A leucine in a surface loop marks this site on a thioredoxin-like fold domain-containing protein from the Parcubacteria group. A short helical stretch beside it offers a valine, another leucine and an arginine, and nearby loops add serines and a lysine. The binder was a nanobody of 112 residues. All structures and binding outcomes here were computed, not measured.

Target sequence: MEEKTSRKINVILVASKGCHNCAEVKEILKEISPDFPELDVKETEVTTPEGRELVLKYGILSSPGVIINDELFSMGGATKNELVKKFEELKKSNSQ

Starting nanobody: EVQLVESGGGLVQAGGSLRLSCVASGITIDDLLLAWYRQPPGNERDWVATILGSITDYADSVKGRFTVSRDNAKNTLYLQMNSLEPEDTATYYCWDRFNDIWGQGTLVTVSS

Backbone model:
């Protein structure tokens, strides 16, 4: 069944155990989430079948891999400014 | 049982070269996310290089001097280290990130 309200911004965080940059990106996402209620954030680990599949599909060499709406946004980390800018762009596109 | 075994470490003069090997058993390396890390004496493990298929990435401190590669027929990951500096002195580890398996390490000592 197709969900007709695809105004969500789907974020997948592909992470590793003990990853400082993964923790930083998680904290950024938590901090900004009140400003972006359309965010749907999911996390998976590279050691799971799902995580491995994403690593192979997107060529994710470093954790975290940040996938936004089925497109690799970054690997190895992301800054708050980079994430906010991307989400603002997507929020504007979704309103059209 | 999946095992990674490093070898090829030793004592080398500054400016020299060394090739490390990481032999895998119990698993084929073809589609693994593999990395080299190093632990200088008294310090934490630092990332050196990563390989996935033909895609590679390197820490800035080793770019242009180190090359990660693999030989799938020998089920072996390599780290070619050229233009070695005393700061490269460390125990070098390989890591299968998909299965979270580390090797035992091989010591590289670079003398001035």
């Amino acid at each position: 069944m197709e969900e007709k309200t695809s105004r969500k911004i789907n974020v997948i965080l592909v992470a590793s155990k003990g990853c400082h940059n993964c923790a930083e990106v998680k904290e950024i996402l938590k901090e900004i989430s009140p400003d972006f209620p359309e965010l749907d954030v999911k996390e998976t680990e590279v050691t799971t079948p799902e995580g491995r599949e994403l690593v192979l599909k997107y060529g994710i060499l470093s954790s975290p891999g940040v996938i936004i709406n089925d497109e690799l946004f970054s690997m190895g980390g992301a800054t708050k400014n980079e994430l906010v800018k991307k989400f603002e762009e997507l929020k504007k596109s979704n309103s059209q | 049982e999946v095992q990674l075994v490093e070898s090829g470490g030793g004592l080398v003069q500054a400016g020299g070269s060394l090739r490390l090997s990481c032999v895998a058993s119990g698993i084929t390396i073809d589609d693994l996310l593999l990395a080299w890390y190093r632990q200088p004496p008294g310090n934490e493990r630092d990332w050196v290089a990563t390989i996935l298929g033909s895609i590679t990435d390197y820490a800035d401190s080793v770019k242009g001097r180190f090359t990660v590669s693999r030989d799938n027929a020998k089920n072996t990951l390599y780290l070619q280290m050229n233009s070695l500096e005393p700061e490269d002195t460390a125990t070098y580890y390989c890591w299968d990130r998909f299965n979270d398996i580390w090797g035992q390490g091989t010591l590289v000592t670079v003398s001035s």

Residues are numbered sequentially along each chain, without an antibody numbering scheme. In the starting model, the loop leucine, target L61, was surrounded by binder L33 from CDR1 and T50, L52 and I55 from CDR2. Binder L52 also reached target V55, L56 and G59. From CDR3, F98 lay against R52, V55 and L56 of the target helix, while R97 formed hydrogen bonds with target S16, S63 and the backbone of L61.

Each design was made from, and compared with, the best sequence so far, called the template. All changes were in the binder.

## Design 1: I55Y and R97P

Combining I55Y in CDR2 with R97P in CDR3 was predicted to be severely damaging. I55 had rested against target L61, and R97 had bonded to S16, S63 and the L61 backbone, but the variant could not be placed reliably on the target. Proline cannot donate those hydrogen bonds and restricts the loop backbone, while tyrosine needs more room than isoleucine. Either could have contributed, and the starting sequence remained the template.

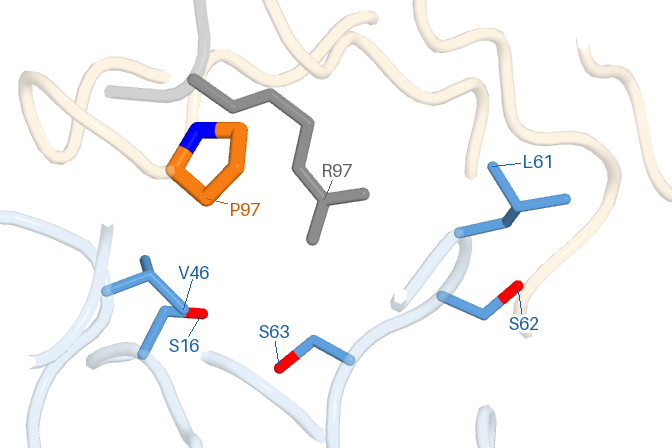
R97P near target S16, V46, L61, S62 and S63, with the old side chain in gray, the new one in orange and the target's residues in blue. In every panel, a dashed line is a polar contact in that particular model; a bond that most other predictions lack is treated as absent in the text.

## Design 2: I55A and R97M

With I55A and R97M, computed binding went up. The small alanine still met target L61, and binder D57 now lay against that leucine too. Methionine gave up the arginine's hydrogen bonds and only grazed target S16, V46, T47 and S63.

Those bonds were evidently dispensable in this setting. Burying a charged group costs hydration, which its hydrogen bonds may not repay, and a shorter residue at 55 may have let CDR2 settle around L61. Neither change was tested alone, and both were carried into the new template.

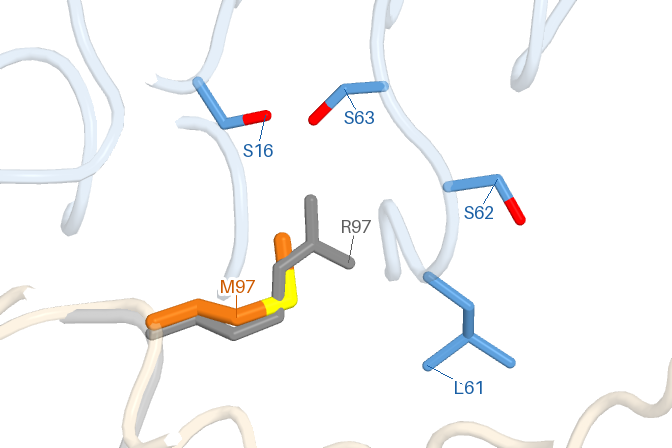
R97M beside target S16, L61, S62 and S63.

## Design 3: T50N

The single CDR2 change T50N was computed to be strongly unfavorable. Threonine had packed against target L61, and with asparagine no dependable binding arrangement emerged. The change trades a branched side chain and its methyl group for a more polar amide, which needs well-placed partners when buried. It may not have found them in this template, though the contacts could not establish that. T50 was retained.

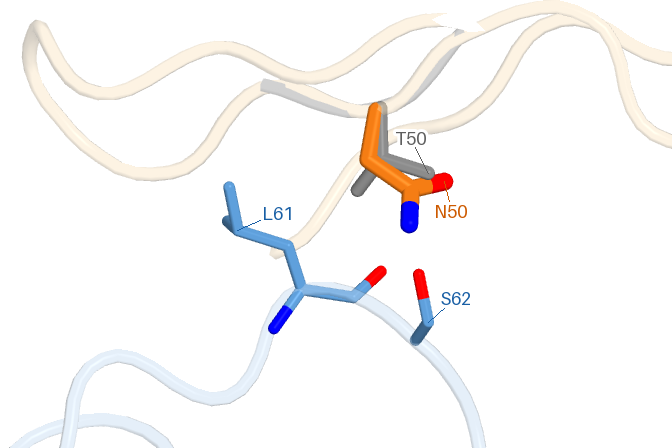
T50N near target L61 and S62, with the variant laid onto the earlier design's pose.

## Design 4: L33Q and L52H

The predicted effect of L33Q in CDR1 together with L52H in CDR2 was sharply negative. Both leucines had touched target L61, and L52 had also covered V55 and G59. The variant's position on the target was uncertain. Glutamine and histidine are more polar than leucine and probably made a poorer cover for this nonpolar patch, although their separate effects were unknown. The template kept both leucines.

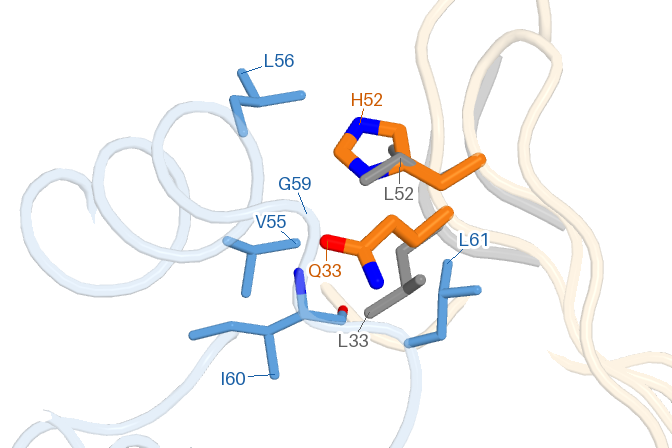
L33Q and L52H with target V55, L56, G59, I60 and L61, the variant superimposed on the earlier design's pose.

## Design 5: L33Q and D100E

A design pairing L33Q with the CDR3 change D100E was predicted to bind far more weakly. In the template, L33 met target L61 and D100 formed a salt bridge with target K17; the variant yielded no trustworthy complex. Glutamate preserves the charge but adds a carbon to its reach. L33Q had now appeared in two poor designs, which cast suspicion on it without clearing D100E. Neither change was kept.

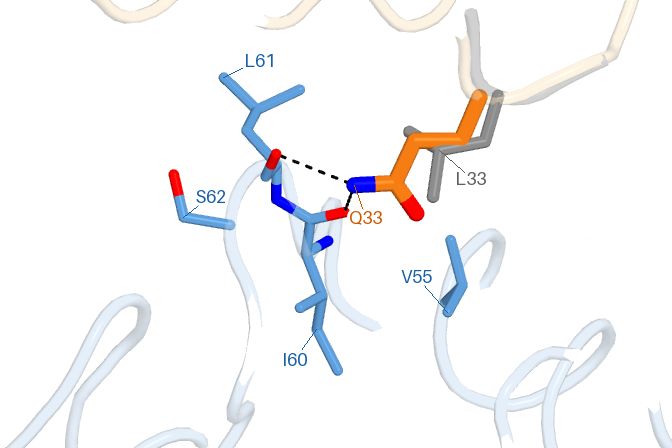
L33Q among target V55, I60, L61 and S62.

## Design 6: L52Y and D57F

Two aromatic changes in CDR2, L52Y and D57F, sent computed binding steeply down. L52 had lain on target V55, G59 and L61, and D57 against L61, but no convincing placement was found for their replacements. A nonpolar surface does not necessarily accept larger nonpolar partners. The rigid rings may have crowded L61, or the aspartate's polar end may have been missed. The template was unchanged.

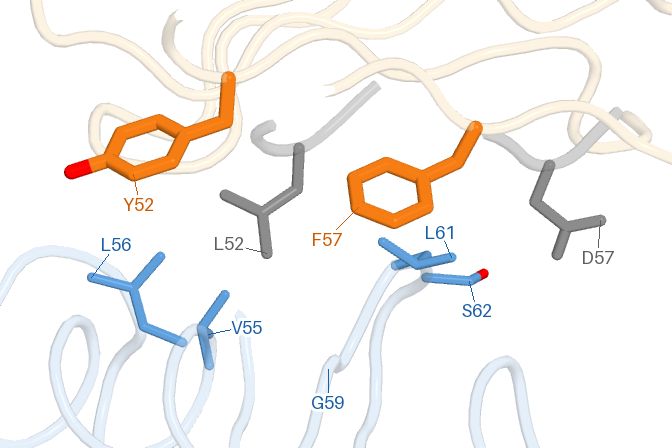
L52Y and D57F alongside target V55, L56, G59, L61 and S62.

## Design 7: T56I and D100F

T56I in CDR2 and D100F in CDR3 were together predicted to be highly damaging. T56 had only brushed target L61, whereas D100 had paired with K17. The model no longer settled on a binding mode. Phenylalanine cannot form a salt bridge, making that loss the more obvious explanation, but an effect of isoleucine on CDR2 could not be excluded. Both changes were dropped.

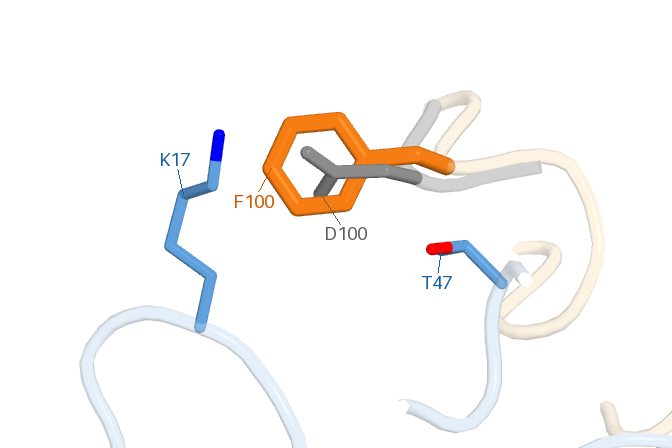
D100F near target K17 and T47.

## Design 8: D31V and F98M

The nanobody carrying D31V in CDR1 and F98M in CDR3 was predicted to bind much more weakly. D31 had sat at the fringe of the site, just reaching target R52 and L56, while F98 had spread across V46, R52, V55 and L56. The variant gave no reliable complex. Flexible methionine may have been a poor substitute for a broad, flat ring, and valine also removed a negative charge near the target arginine. The template stood.

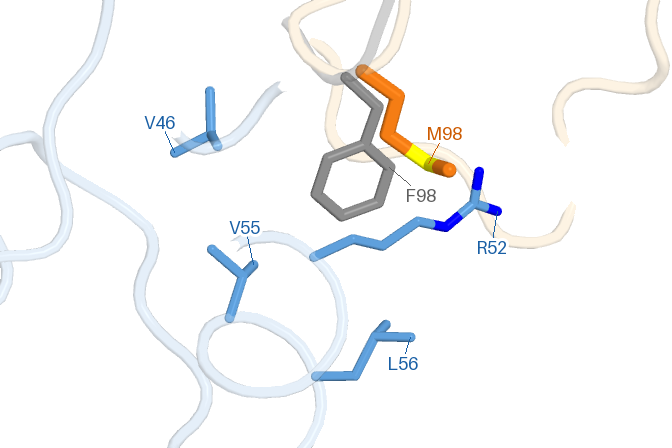
F98M with target V46, R52, V55 and L56, the variant overlaid on the earlier design's pose.

## Design 9: A55L and F98L

Introducing leucines through A55L and F98L was computed to be very unfavorable. A55 had touched target L61, and F98 had covered V46 and the helix; afterward, the binder's placement was unresolved. Both positions stayed nonpolar, which suggested that shape mattered as well as hydrophobicity. Leucine could have been too large at 55, too small at 98, or both, and neither change was adopted.

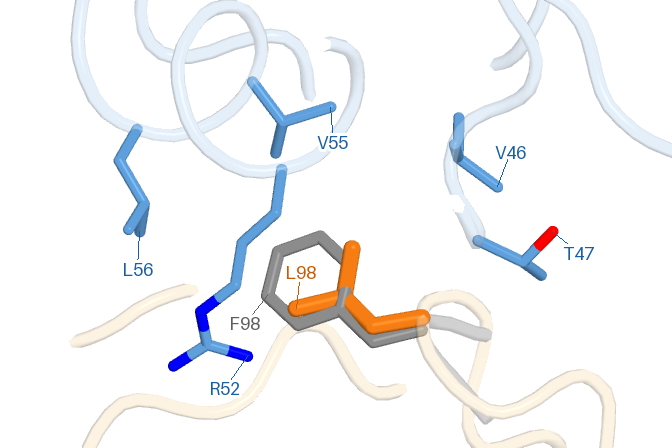
F98L beside target V46, T47, R52, V55 and L56.

## Design 10: A55Y

On its own, A55Y had a negative predicted effect, though a less severe one than the preceding changes. Tyrosine packed against target L61 just as alanine had, so the contacts did not explain the decline. The ring reached no additional target residue and may simply have been harder to accommodate. This comparison directly favored alanine, which stayed in the template.

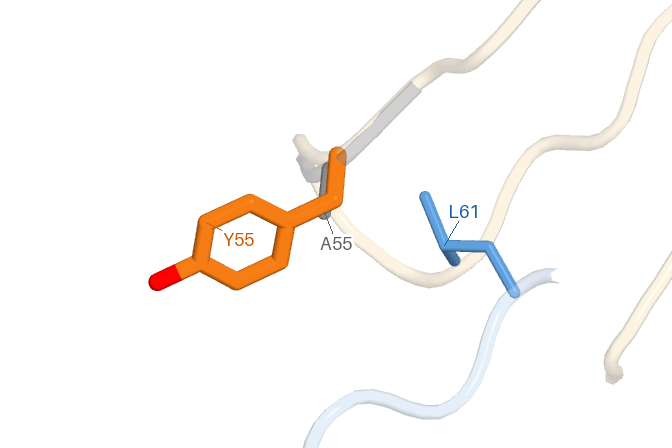
A55Y next to target L61.

## Design 11: L32E and D100L

Computed binding fell a long way with L32E in CDR1 and D100L in CDR3. L32 had made only glancing contact with target R52, and D100 had supplied the salt bridge to K17. Glutamate might in principle pair with the arginine, but no credible complex formed to support that idea. Leucine at 100 removed the lysine's charged partner, and glutamate at 32 may have disturbed CDR1. The pair was discarded.

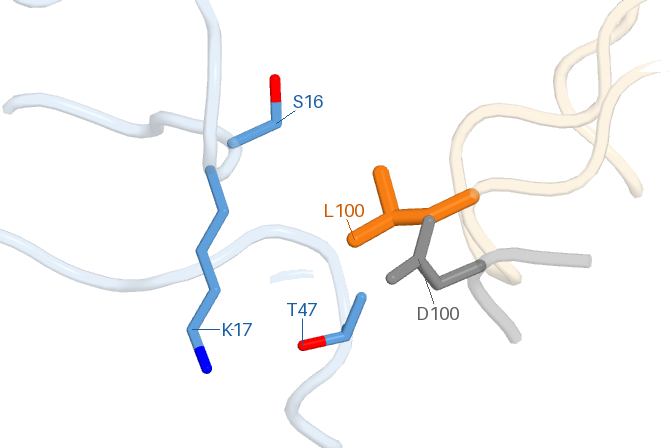
D100L near target S16, K17 and T47.

## Design 12: I51M and D100Q

The combination of I51M in CDR2 and D100Q in CDR3 was predicted to be strongly damaging. I51 had scarcely reached target L61, and the variant could not be positioned with any certainty. Glutamine can form hydrogen bonds but lacks the charge with which D100 attracted target K17.

Glutamate, phenylalanine, leucine and glutamine at 100 had now all accompanied large predicted losses. This pattern pointed to a need for a short acidic side chain, although each design included a second change. The template retained I51 and D100.

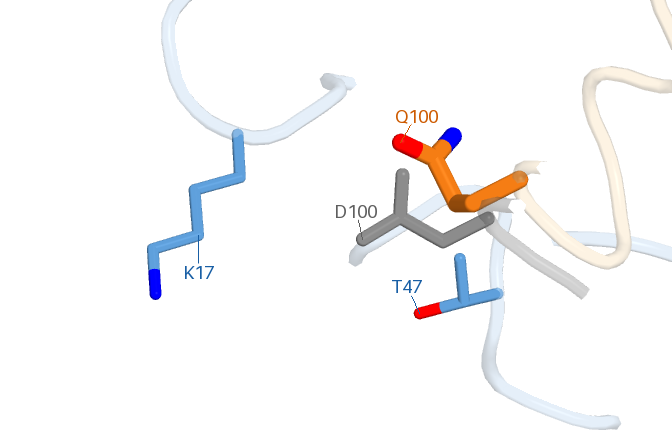
D100Q beside target K17 and T47.

## Design 13: I51T and G53R

The CDR2 changes I51T and G53R were computed to be favorable. Threonine touched target L61 as lightly as isoleucine had. Glycine had made no consistent target contact, and arginine only skimmed L56. Meanwhile, binder L52 lost its packing against L61 but stayed on V55 and G59.

These small contact differences did not account for the gain. Replacing a flexible glycine and altering a nearby side chain may have adjusted the shape of CDR2. Both changes entered the template, with the credit undivided.

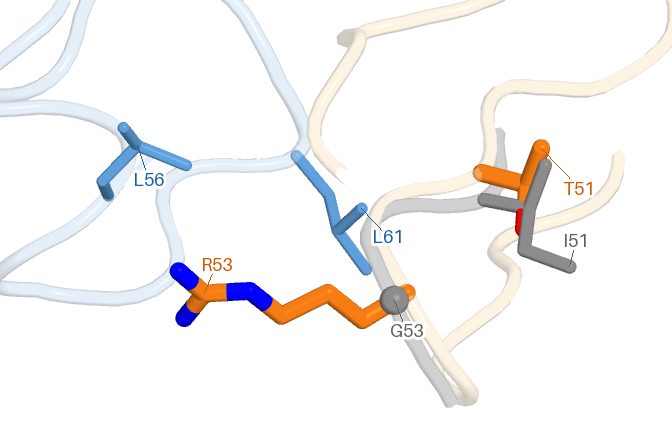
I51T and G53R with target L56 and L61.

## Design 14: R53V and F98I

With R53V in CDR2 and F98I in CDR3, the predicted effect was strongly negative. The nanobody adopted a different pose, in which V53 packed against target L61 and formed a backbone-to-backbone hydrogen bond with it. Isoleucine at 98 reached only L56, where phenylalanine had also covered V46, R52 and V55. The new bond thus belonged to a poorer arrangement overall, perhaps because the ring no longer anchored CDR3. R53 and F98 were kept.

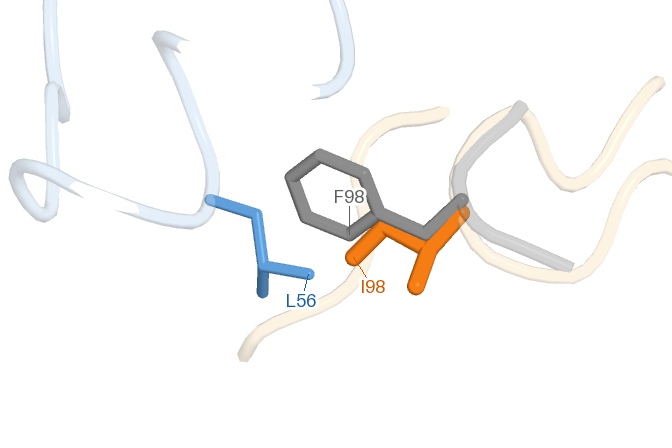
F98I near target L56, with the old binder laid onto the new pose.

## Design 15: L52G

Removing a CDR2 side chain through L52G was predicted to be severely damaging. Leucine had covered target V55 and G59, and without it no well-defined complex was obtained. This single change isolated the importance of L52: glycine probably left a gap and loosened the loop. The earlier designs with histidine or tyrosine here were also consistent with a preference for a medium-sized aliphatic residue. Leucine remained.

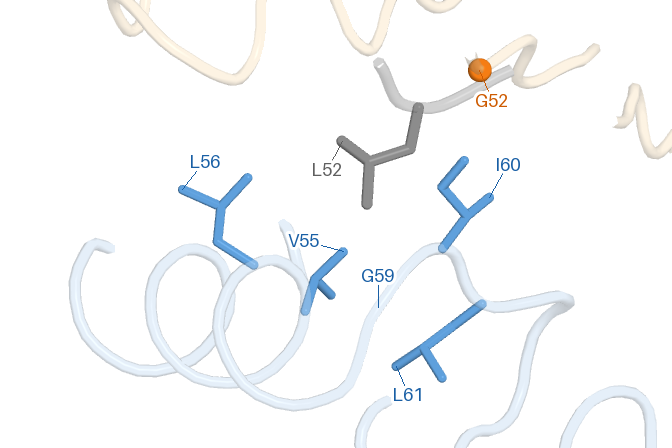
L52G beside target V55, L56, G59, I60 and L61.

## Design 16: T50Y and F98E

Under T50Y in CDR2 and F98E in CDR3, computed binding dropped markedly. The pose shifted, and tyrosine hydrogen-bonded to target S16 while contacting V46, L61 and S62, where threonine had packed only on L61. Glutamate made a backbone hydrogen bond to target R52 but replaced none of the phenylalanine's packing. The wider reach at 50 apparently could not offset the rearrangement and the loss of nonpolar cover on the helix. The template was left as it was.

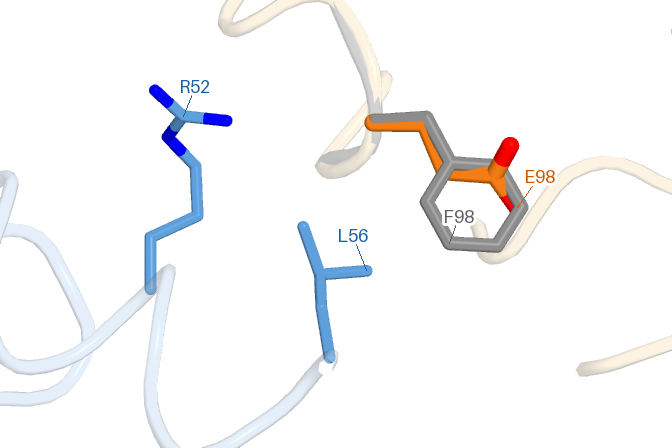
F98E near target R52 and L56, with the old binder superimposed on the new pose.

## Design 17: T50N

T50N, now made in the template containing T51 and R53, was predicted to be advantageous. Asparagine preserved the packing against target L61 and added a hydrogen bond to its backbone. Binder L33, which lay on target V55 in this template, switched to L61.

The same change had been strongly unfavorable in design 3, and the two templates differed only by I51T and G53R. Those changes may have positioned the amide so that it could find its backbone partner. T50N was carried forward.

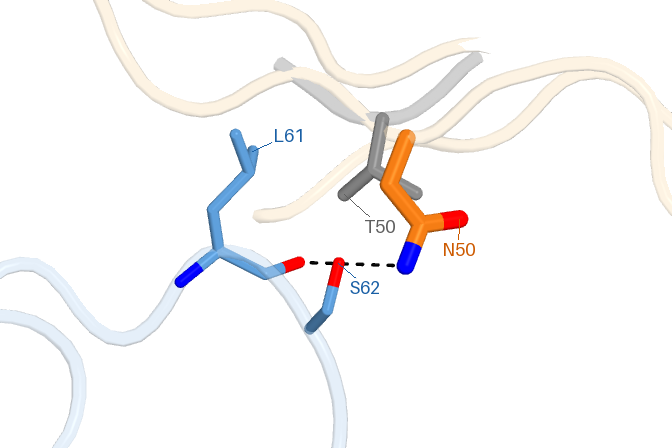
T50N beside target L61 and S62.

## What the target favored

Design 17 was the best overall. It carried T50N, I51T, G53R, I55A and R97M, had a confidently modelled interface, and was predicted to bind far more tightly than the starting nanobody.

Final nanobody: EVQLVESGGGLVQAGGSLRLSCVASGITIDDLLLAWYRQPPGNERDWVANTLRSATDYADSVKGRFTVSRDNAKNTLYLQMNSLEPEDTATYYCWDMFNDIWGQGTLVTVSS

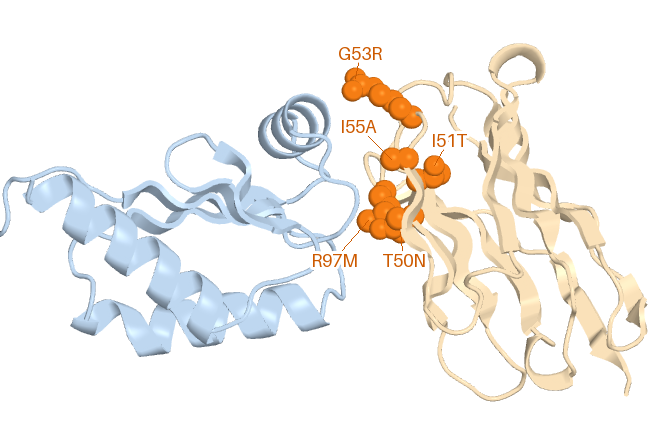
The whole final complex, with the target in pale blue, the binder in pale orange and the side chains that differ from the start as orange spheres.

The predictions favored a close enclosure of target L61 by binder L33, N50 and D57, with N50 bonding to its backbone and D57 to target S62. Asparagine helped only in the presence of T51 and R53. Beside this cluster, the models favored leucine at 52 over target V55 and G59, phenylalanine at 98 across V46, R52, V55 and L56, and aspartate at 100 opposite K17. The evidence for L52 came from a single change, whereas that for L33, D57, F98 and D100 came from paired changes and was less certain.

The predictions argued against stripping the side chain from 52, placing polar residues at 33, or giving up the ring at 98 or the short acid at 100. They also disfavored added bulk around L61, most clearly at 55, where alanine outperformed tyrosine. Overall, they favored compact side chains around the loop leucine, an aromatic face on the helix and an acidic partner for the lysine.